The starting design is a helical minibinder of 76 residues, modelled with its first helix lying across strands and loops of its target, a bacterial ferrous iron transporter FeoA-like domain-containing protein. All structures and binding outcomes here are computed, and none comes from an experiment.

Target sequence: MYGKPKTLADLPELGFAIIRGSPGDAPLQARLRELGLCAGTDVEFERRAPLGDPMVVRFRGTRLCLRRAEAALIEVDPADEA

Starting binder sequence: SDEERRPLIASIEAYAEVFLDQGKSPDEIVEQILEELRRAAQQGDESYEQFFRILSEEELREIIEATVARLRRERQ

Structure prediction before any mutation:
């Protein structure tokens, strides 16, 4: 049975992940690259506002707001503490 | 009402905290937040659509401005 890839939108609050990319969305992929959120980057899902948007993520000493629709296009490998 | 606006203000606060950390000016922050809220409503988010039906863009701007000013004071 084929399972879909996990996305940044699937992370629980305070969860960690490693960015894989946004394989079906070249403009988003380019934007992530400009912001330094490249493949291999460790990110933490810090929190989500009560309306569900924005999601706040932290990486490399900075923060970024993402809409849920954007986060759902960003594939990740969950990296929760073992 | 205050209870109806609380979730909106929380979203504005999240954006504002991030943009303040990025060193953006208050005017830039206000415009970017308004743009983000407008896009969410345009993408069919029912909560944001409802807020734009109840509040004019001028009223939303005033709420954003007040929130940004408050957060700036709290960070000092």
């Amino acid at each position: 049975m084929y399972g879909k890839p996990k996305t940044l939108a699937d992370l629980p609050e305070l969860g960690f992940a490693i960015i894989r990319g946004s394989p079906g969305d070249a403009p988003l992929q380019a934007r992530l690259r400009e912001l330094g959120l490249c493949a291999g980057t460790d990110v933490e899902f810090e929190r989500r506002a009560p309306l569900g948007d924005p999601m706040v993520v932290r990486f490399r000493g900075t923060r970024l707001c993402l809409r849920r629709a954007e986060a759902a296009l960003i594939e990740v490998d969950p990296a929760d503490e073992a | 009402s205050d209870e109806e606006r609380r979730p909106l203000i929380a979203s504005i606060e999240a954006y504002a905290e991030v943009f303040l950390d990025q060193g953006k000016s208050p005017d830039e922050i206000v415009e970017q937040i308004l743009e983000e809220l407008r896009r969410a409503a345009q993408q069919g988010d029912e909560s944001y659509e409802q807020f734009f039906r109840i509040l004019s863009e001028e009223e939303l701007r005033e709420i954003i401005e007040a929130t940004v000013a408050r957060l700036r004071r709290e960070r000092q």

On the binder's first helix, Tyr15 and Val18 rest on a largely nonpolar target patch that includes Pro54, Val56 and Cys65, while Glu17 and Asp21 pair with the target's Arg47 and Arg63. The second helix faces target Arg67, and the third covers target Leu51. Each step mutates the best design so far and is compared with it.

What does p.Tyr15Met do, given that this first-helix tyrosine lies against the target's Pro54 and Cys65? Predicted binding is much weaker, and no reliable binding arrangement emerges. A flexible methionine probably cannot replace the broad ring that covers the proline.

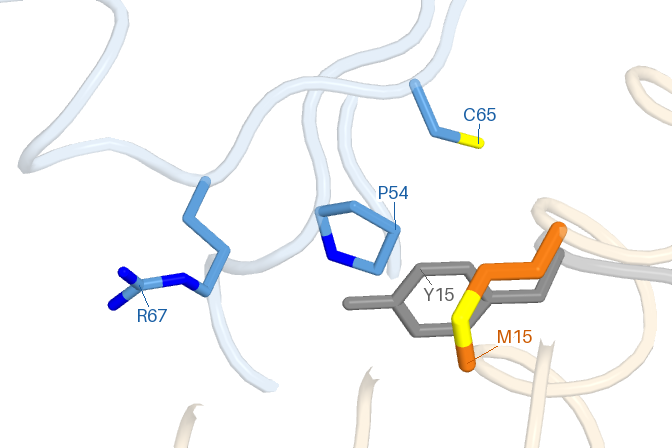
The site of p.Tyr15Met with target Pro54, Cys65 and Arg67, showing the old side chain in gray, the new in orange and target residues in blue. These views use one predicted model apiece and draw its polar contacts as dashes; the discussion ignores those that don't recur across predictions.

How does p.Ala10Trp fare, where the first helix touches target Pro50? It is predicted to be deleterious, and the binder's placement becomes uncertain. The space beside that loop may be too tight for tryptophan.

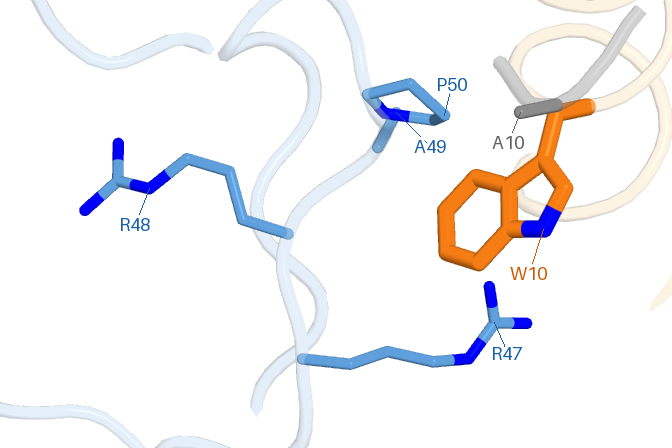
Mutation p.Ala10Trp beside target Arg47, Arg48, Ala49 and Pro50.

Binder Glu17 pairs with target Arg47, and Val18 nestles against target Val56, Arg63, Leu64 and Cys65, so what follows from p.Glu17Trp + p.Val18Phe? Predicted binding falls sharply, leaving no trustworthy complex. Losing the charge pair or crowding the valine's site could each be responsible.

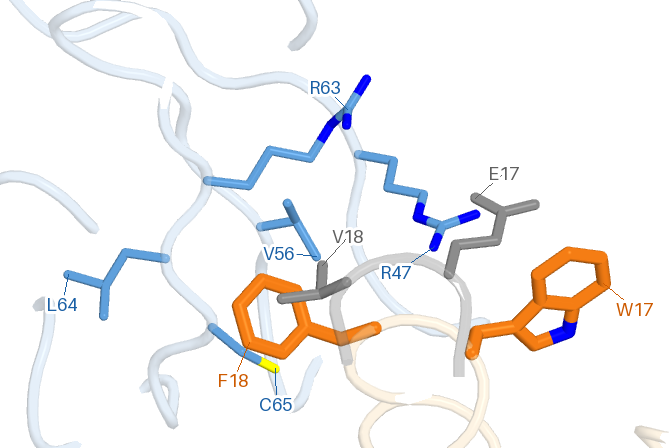
Mutations p.Glu17Trp + p.Val18Phe with target Arg47, Val56, Arg63, Leu64 and Cys65.

What happens with p.Ala14Tyr, at a first-helix alanine touching target Pro54? The mutation is predicted to be neutral and is not kept. The ring reaches target Arg47, Arg48, Ala49, Pro54 and Val56, while binder Arg39 comes near target Arg31, a like charge. There is evidently room here, but extra contact alone brings no gain.

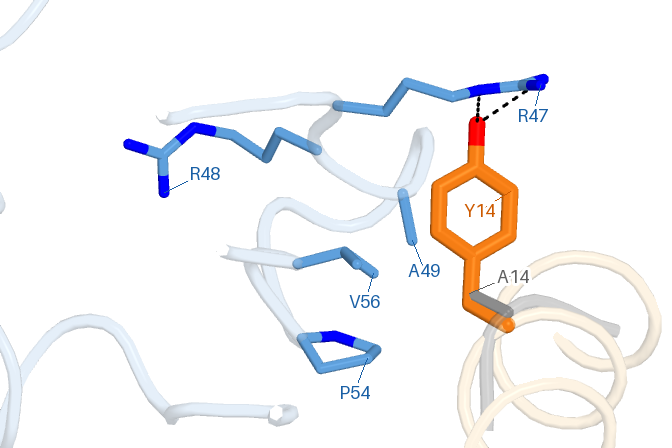
Mutation p.Ala14Tyr among target Arg47, Arg48, Ala49, Pro54 and Val56.

On the second helix, Gln43 hydrogen-bonds to target Arg67, so what is the effect of p.Gln43Trp? It is predicted to be beneficial and is carried forward. The tryptophan settles against target Ala69, and binder Asp45 gains a salt bridge with target Arg68. Together these may outweigh the lost hydrogen bond.

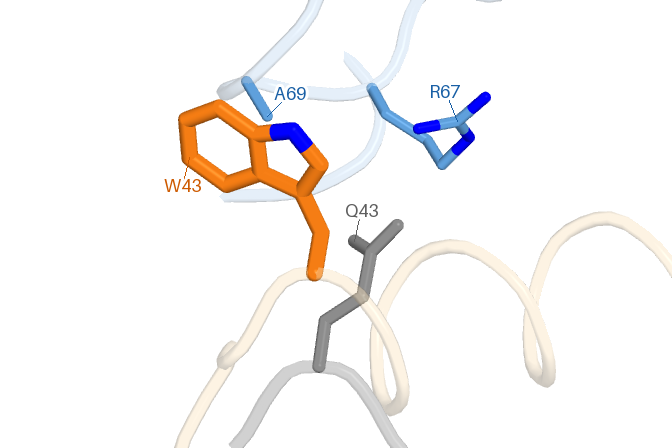
Mutation p.Gln43Trp near target Arg67 and Ala69.

What comes of p.Glu17Asp, which shortens the acid paired with target Arg47? Predicted binding is about the same, so Glu17 stays. Aspartate bridges both Arg47 and Arg63 of the target, suggesting that either length of acid suits this spot.

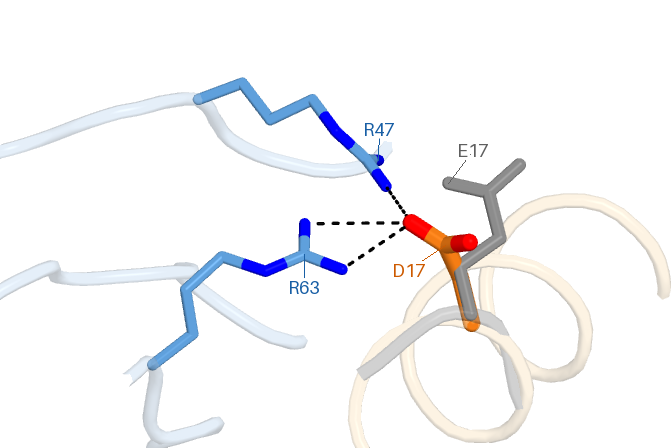
Mutation p.Glu17Asp with target Arg47 and Arg63.

Binder Ser11 hydrogen-bonds to the backbone of target Asp53, and Arg39 lies against the similarly charged target Arg67, so how does p.Ser11Leu + p.Arg39Gly turn out? The pair is predicted to be strongly deleterious, with no dependable docking. Leucine cannot make the serine's hydrogen bond and glycine may loosen the second helix, but their effects cannot be separated.

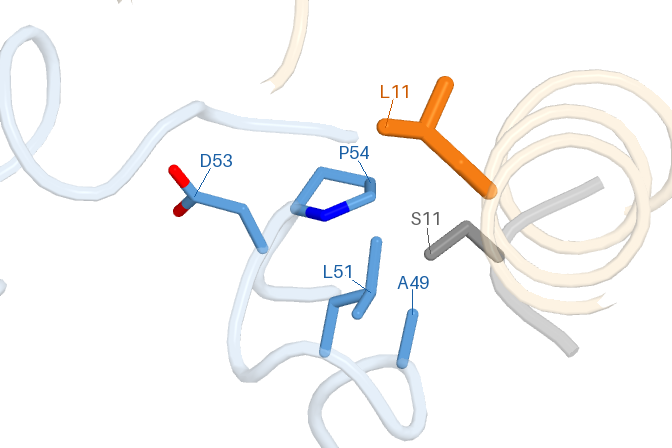
The p.Ser11Leu site with target Ala49, Leu51, Asp53 and Pro54.

What about p.Pro7Trp + p.Arg39Trp, replacing a first-helix contact with target Leu51 and a second-helix contact with target Arg67? Predicted binding is far weaker, and the complex is poorly defined. One or both large rings may obstruct the approach of the helices.

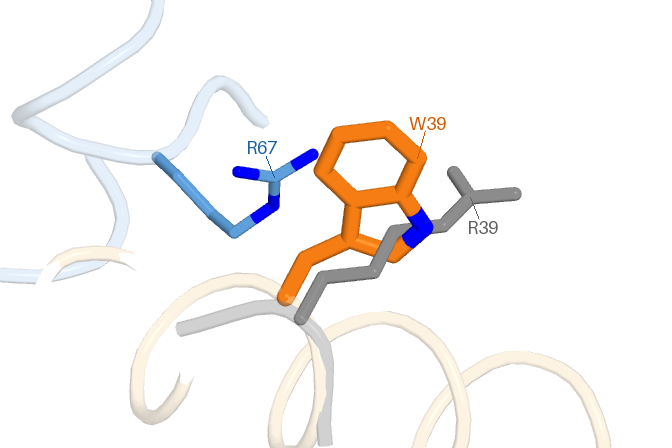
Mutation p.Arg39Trp near target Arg67, overlaid on the earlier design's pose.

Second-helix Glu36 forms a salt bridge with target Arg67 and sits near target Glu70, so what does p.Glu36Arg do? A large loss of binding is predicted. The new arginine lies close to target Arg31, while binder Val18 loses contact with target Val56 and binder Arg39 stops packing against target Arg67. Repulsion from this arginine-rich surface plausibly shifts the binder.

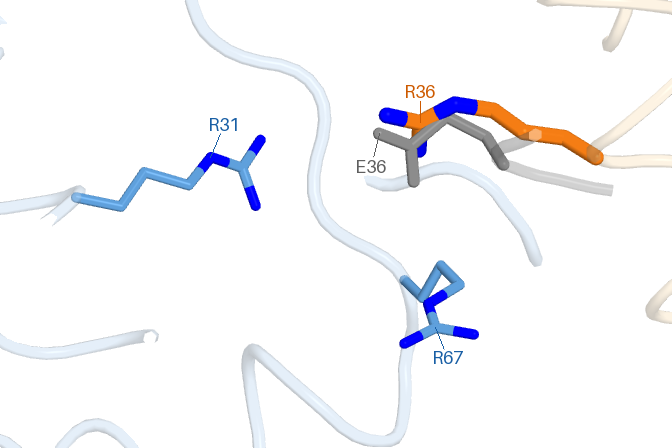
Mutation p.Glu36Arg with target Arg31 and Arg67.

How does p.Asp21Gln + p.Tyr48Met compare, when binder Asp21 pairs with target Arg63, and third-helix Tyr48 touches target Leu51 and Asp53 and hydrogen-bonds to the latter's backbone? It is predicted to be highly deleterious, and the binder finds no convincing position. A charge pair and an aromatic contact go together, so either loss may matter.

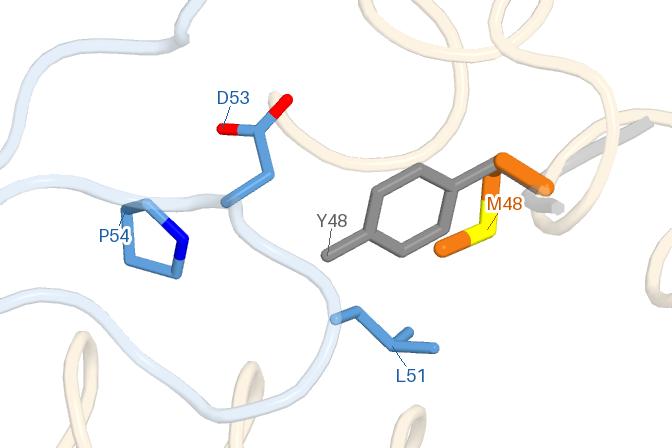
Mutation p.Tyr48Met with target Leu51, Asp53 and Pro54, overlaid on the earlier design's pose.

With Trp43 now in the binder, what does p.Tyr15Met do at the contact with target Pro54 and Cys65? Predicted binding is again much weaker, without a reliable complex. The gain on the second helix apparently cannot make up for losing this ring.

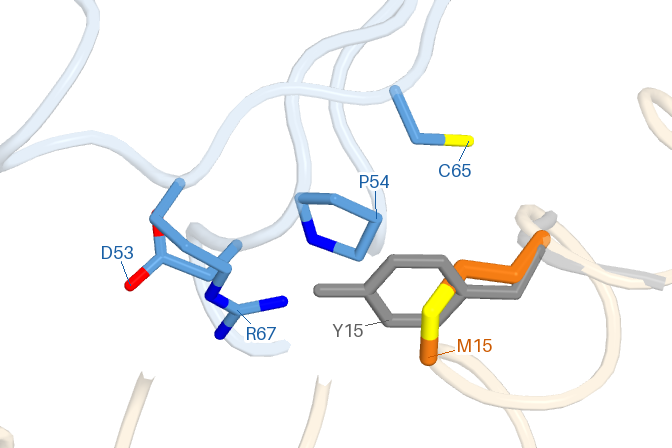
Mutation p.Tyr15Met with target Asp53, Pro54, Cys65 and Arg67.

Second-helix Ala40 only grazes target Asp53 and Arg67, while loop residue Asp45 pairs with target Arg68 near the like-charged Asp53, so what results from p.Ala40Gly + p.Asp45Glu? Predicted binding is stronger, and both mutations are kept. Gly40 just brushes target Arg67. Glu45, still near target Asp53, bridges to Arg67 and packs against it and Ala69. Binder Leu8 and Ser47 now touch target Leu51, and Ser47 hydrogen-bonds to target Asp53.

Some contacts go, including binder Val18 with target Val56, binder Glu36 with target Arg67, and binder Trp43 with target Ala69. The longer acid and the room left by glycine may let the binder settle differently, though neither mutation can be credited alone.

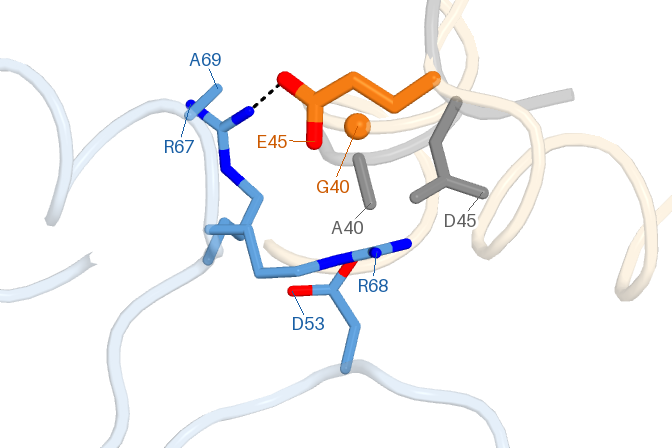
Mutations p.Ala40Gly + p.Asp45Glu with target Asp53, Arg67, Arg68 and Ala69.

What is the effect of p.Asp21Lys + p.Gln50Thr, changing the partner of target Arg63 and a third-helix residue that skims target Leu51? The combination is predicted to be deleterious. Lys21 puts a positive charge beside target Arg63, and Thr50 has no lasting contact. Binder Pro7 leaves target Leu51, although binder Glu36 regains target Arg67. Charge reversal is the likelier cause, but it is not tested alone.

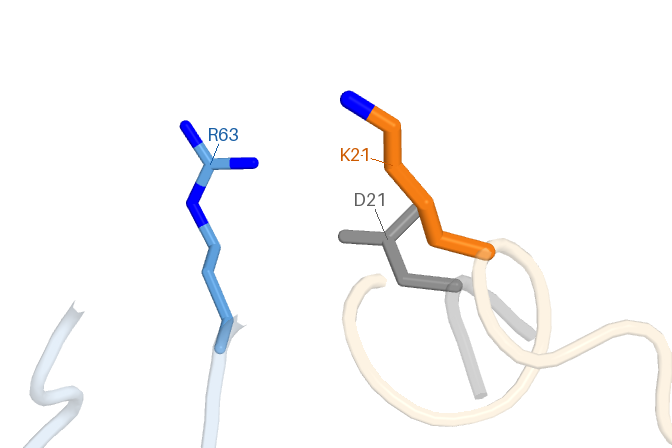
Mutation p.Asp21Lys beside target Arg63.

Binder Tyr15 covers target Pro54 and Cys65, and Glu45 engages target Arg67 and Ala69, so how does p.Tyr15Gln + p.Glu45Asp perform? Predicted binding drops steeply, and the docking is unresolved. Earlier designs dock with Asp45, so suspicion falls mainly on losing the tyrosine, which methionine also fails to replace.

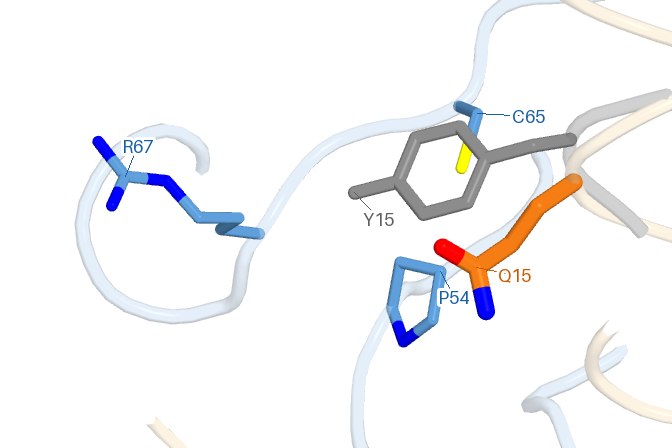
Mutation p.Tyr15Gln with target Pro54, Cys65 and Arg67.

What follows from p.Glu17Gln + p.Glu45Met, at the acids paired with target Arg47 and Arg67? This step is predicted to be strongly deleterious, yielding no credible complex. Neither replacement can form a salt bridge, which suggests that at least one of these charges is important.

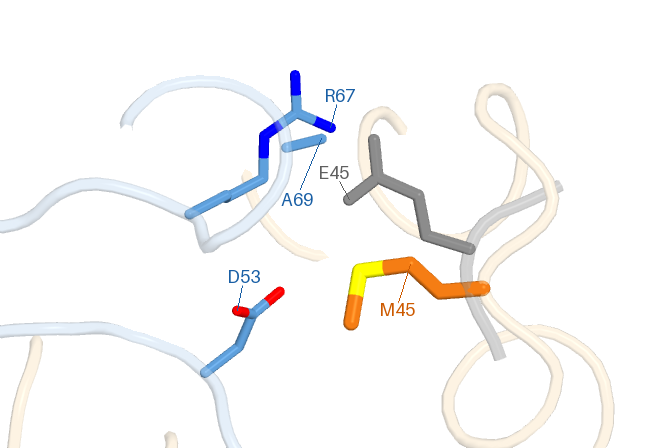
Mutation p.Glu45Met with target Asp53, Arg67 and Ala69.

Binder Arg39 rests on target Arg67, and Tyr48 now lies against target Asp53 and Arg67, so what does p.Arg39Lys + p.Tyr48Phe change? The pair is predicted to be neutral and is set aside. Phe48 keeps both contacts and adds target Leu51, while Lys39 sits near the positive target Arg31. Binder Glu36 recovers its bridge to target Arg67, but binder Ser47 loses a hydrogen bond to target Arg68. The tyrosine's hydroxyl seems dispensable in this setting.

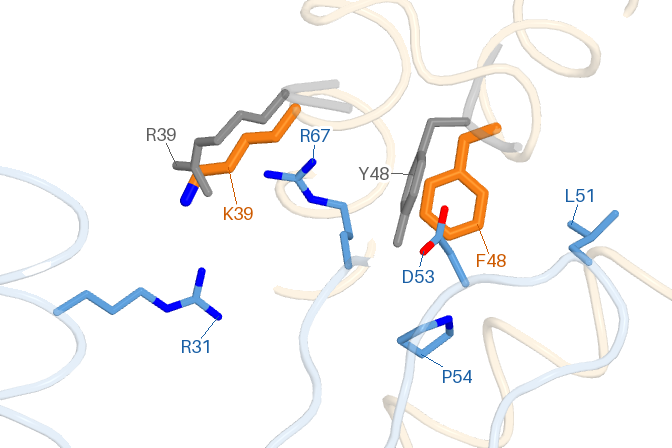
Mutations p.Arg39Lys + p.Tyr48Phe with target Arg31, Leu51, Asp53, Pro54 and Arg67.

How does p.Ala14Ile + p.Arg39Glu fare, where the old residues touch target Pro54 and Arg67 respectively? Stronger binding is predicted, and both mutations are retained. Ile14 packs against target Ala49, binder Val18 returns to target Val56, and Glu39 makes only glancing contact with target Arg67. A better nonpolar fit, less positive charge near the target's arginines, or both could explain the gain.

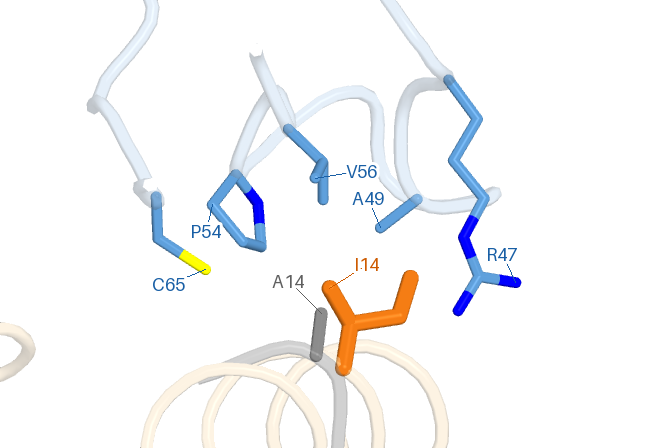
Mutation p.Ala14Ile among target Arg47, Ala49, Pro54, Val56 and Cys65.

This design is the best overall, carrying p.Ala14Ile + p.Arg39Glu + p.Ala40Gly + p.Gln43Trp + p.Asp45Glu. Its interface is modelled with confidence, and its predicted binding is much stronger than that of the starting design.

Final binder sequence: SDEERRPLIASIEIYAEVFLDQGKSPDEIVEQILEELREGAQWGEESYEQFFRILSEEELREIIEATVARLRRERQ

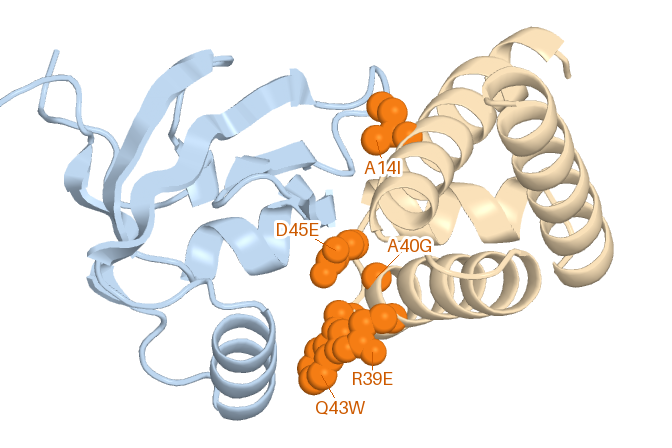
The final complex, with the target pale blue, the binder pale orange and the side chains that differ from the start as orange spheres.

For this target, the predictions favor a nonpolar center bordered by acids. At the center, the binder's Tyr15 covers target Pro54 and Cys65, with a compact Val18 against target Val56 and Ile14 against target Ala49. Small residues at binder positions 10 and 11 suit the target loop from Pro50 to Asp53, and either aromatic ring tried at 48 appears acceptable. Trp43 helps when introduced, although its contact with target Ala69 does not persist.

Around the center, the predictions favor acids at binder positions 17, 21, 36 and 45, which finally pair with target Arg47, Arg63, Arg31 and Arg67 respectively. They argue against replacing Tyr15 with a nonaromatic residue, putting tryptophan at 10, or adding positive charge at 36. With less certainty, since the mutations come in pairs, they also disfavor a bulky ring at 18, lysine at 21, and neutralizing 17 and 45 together.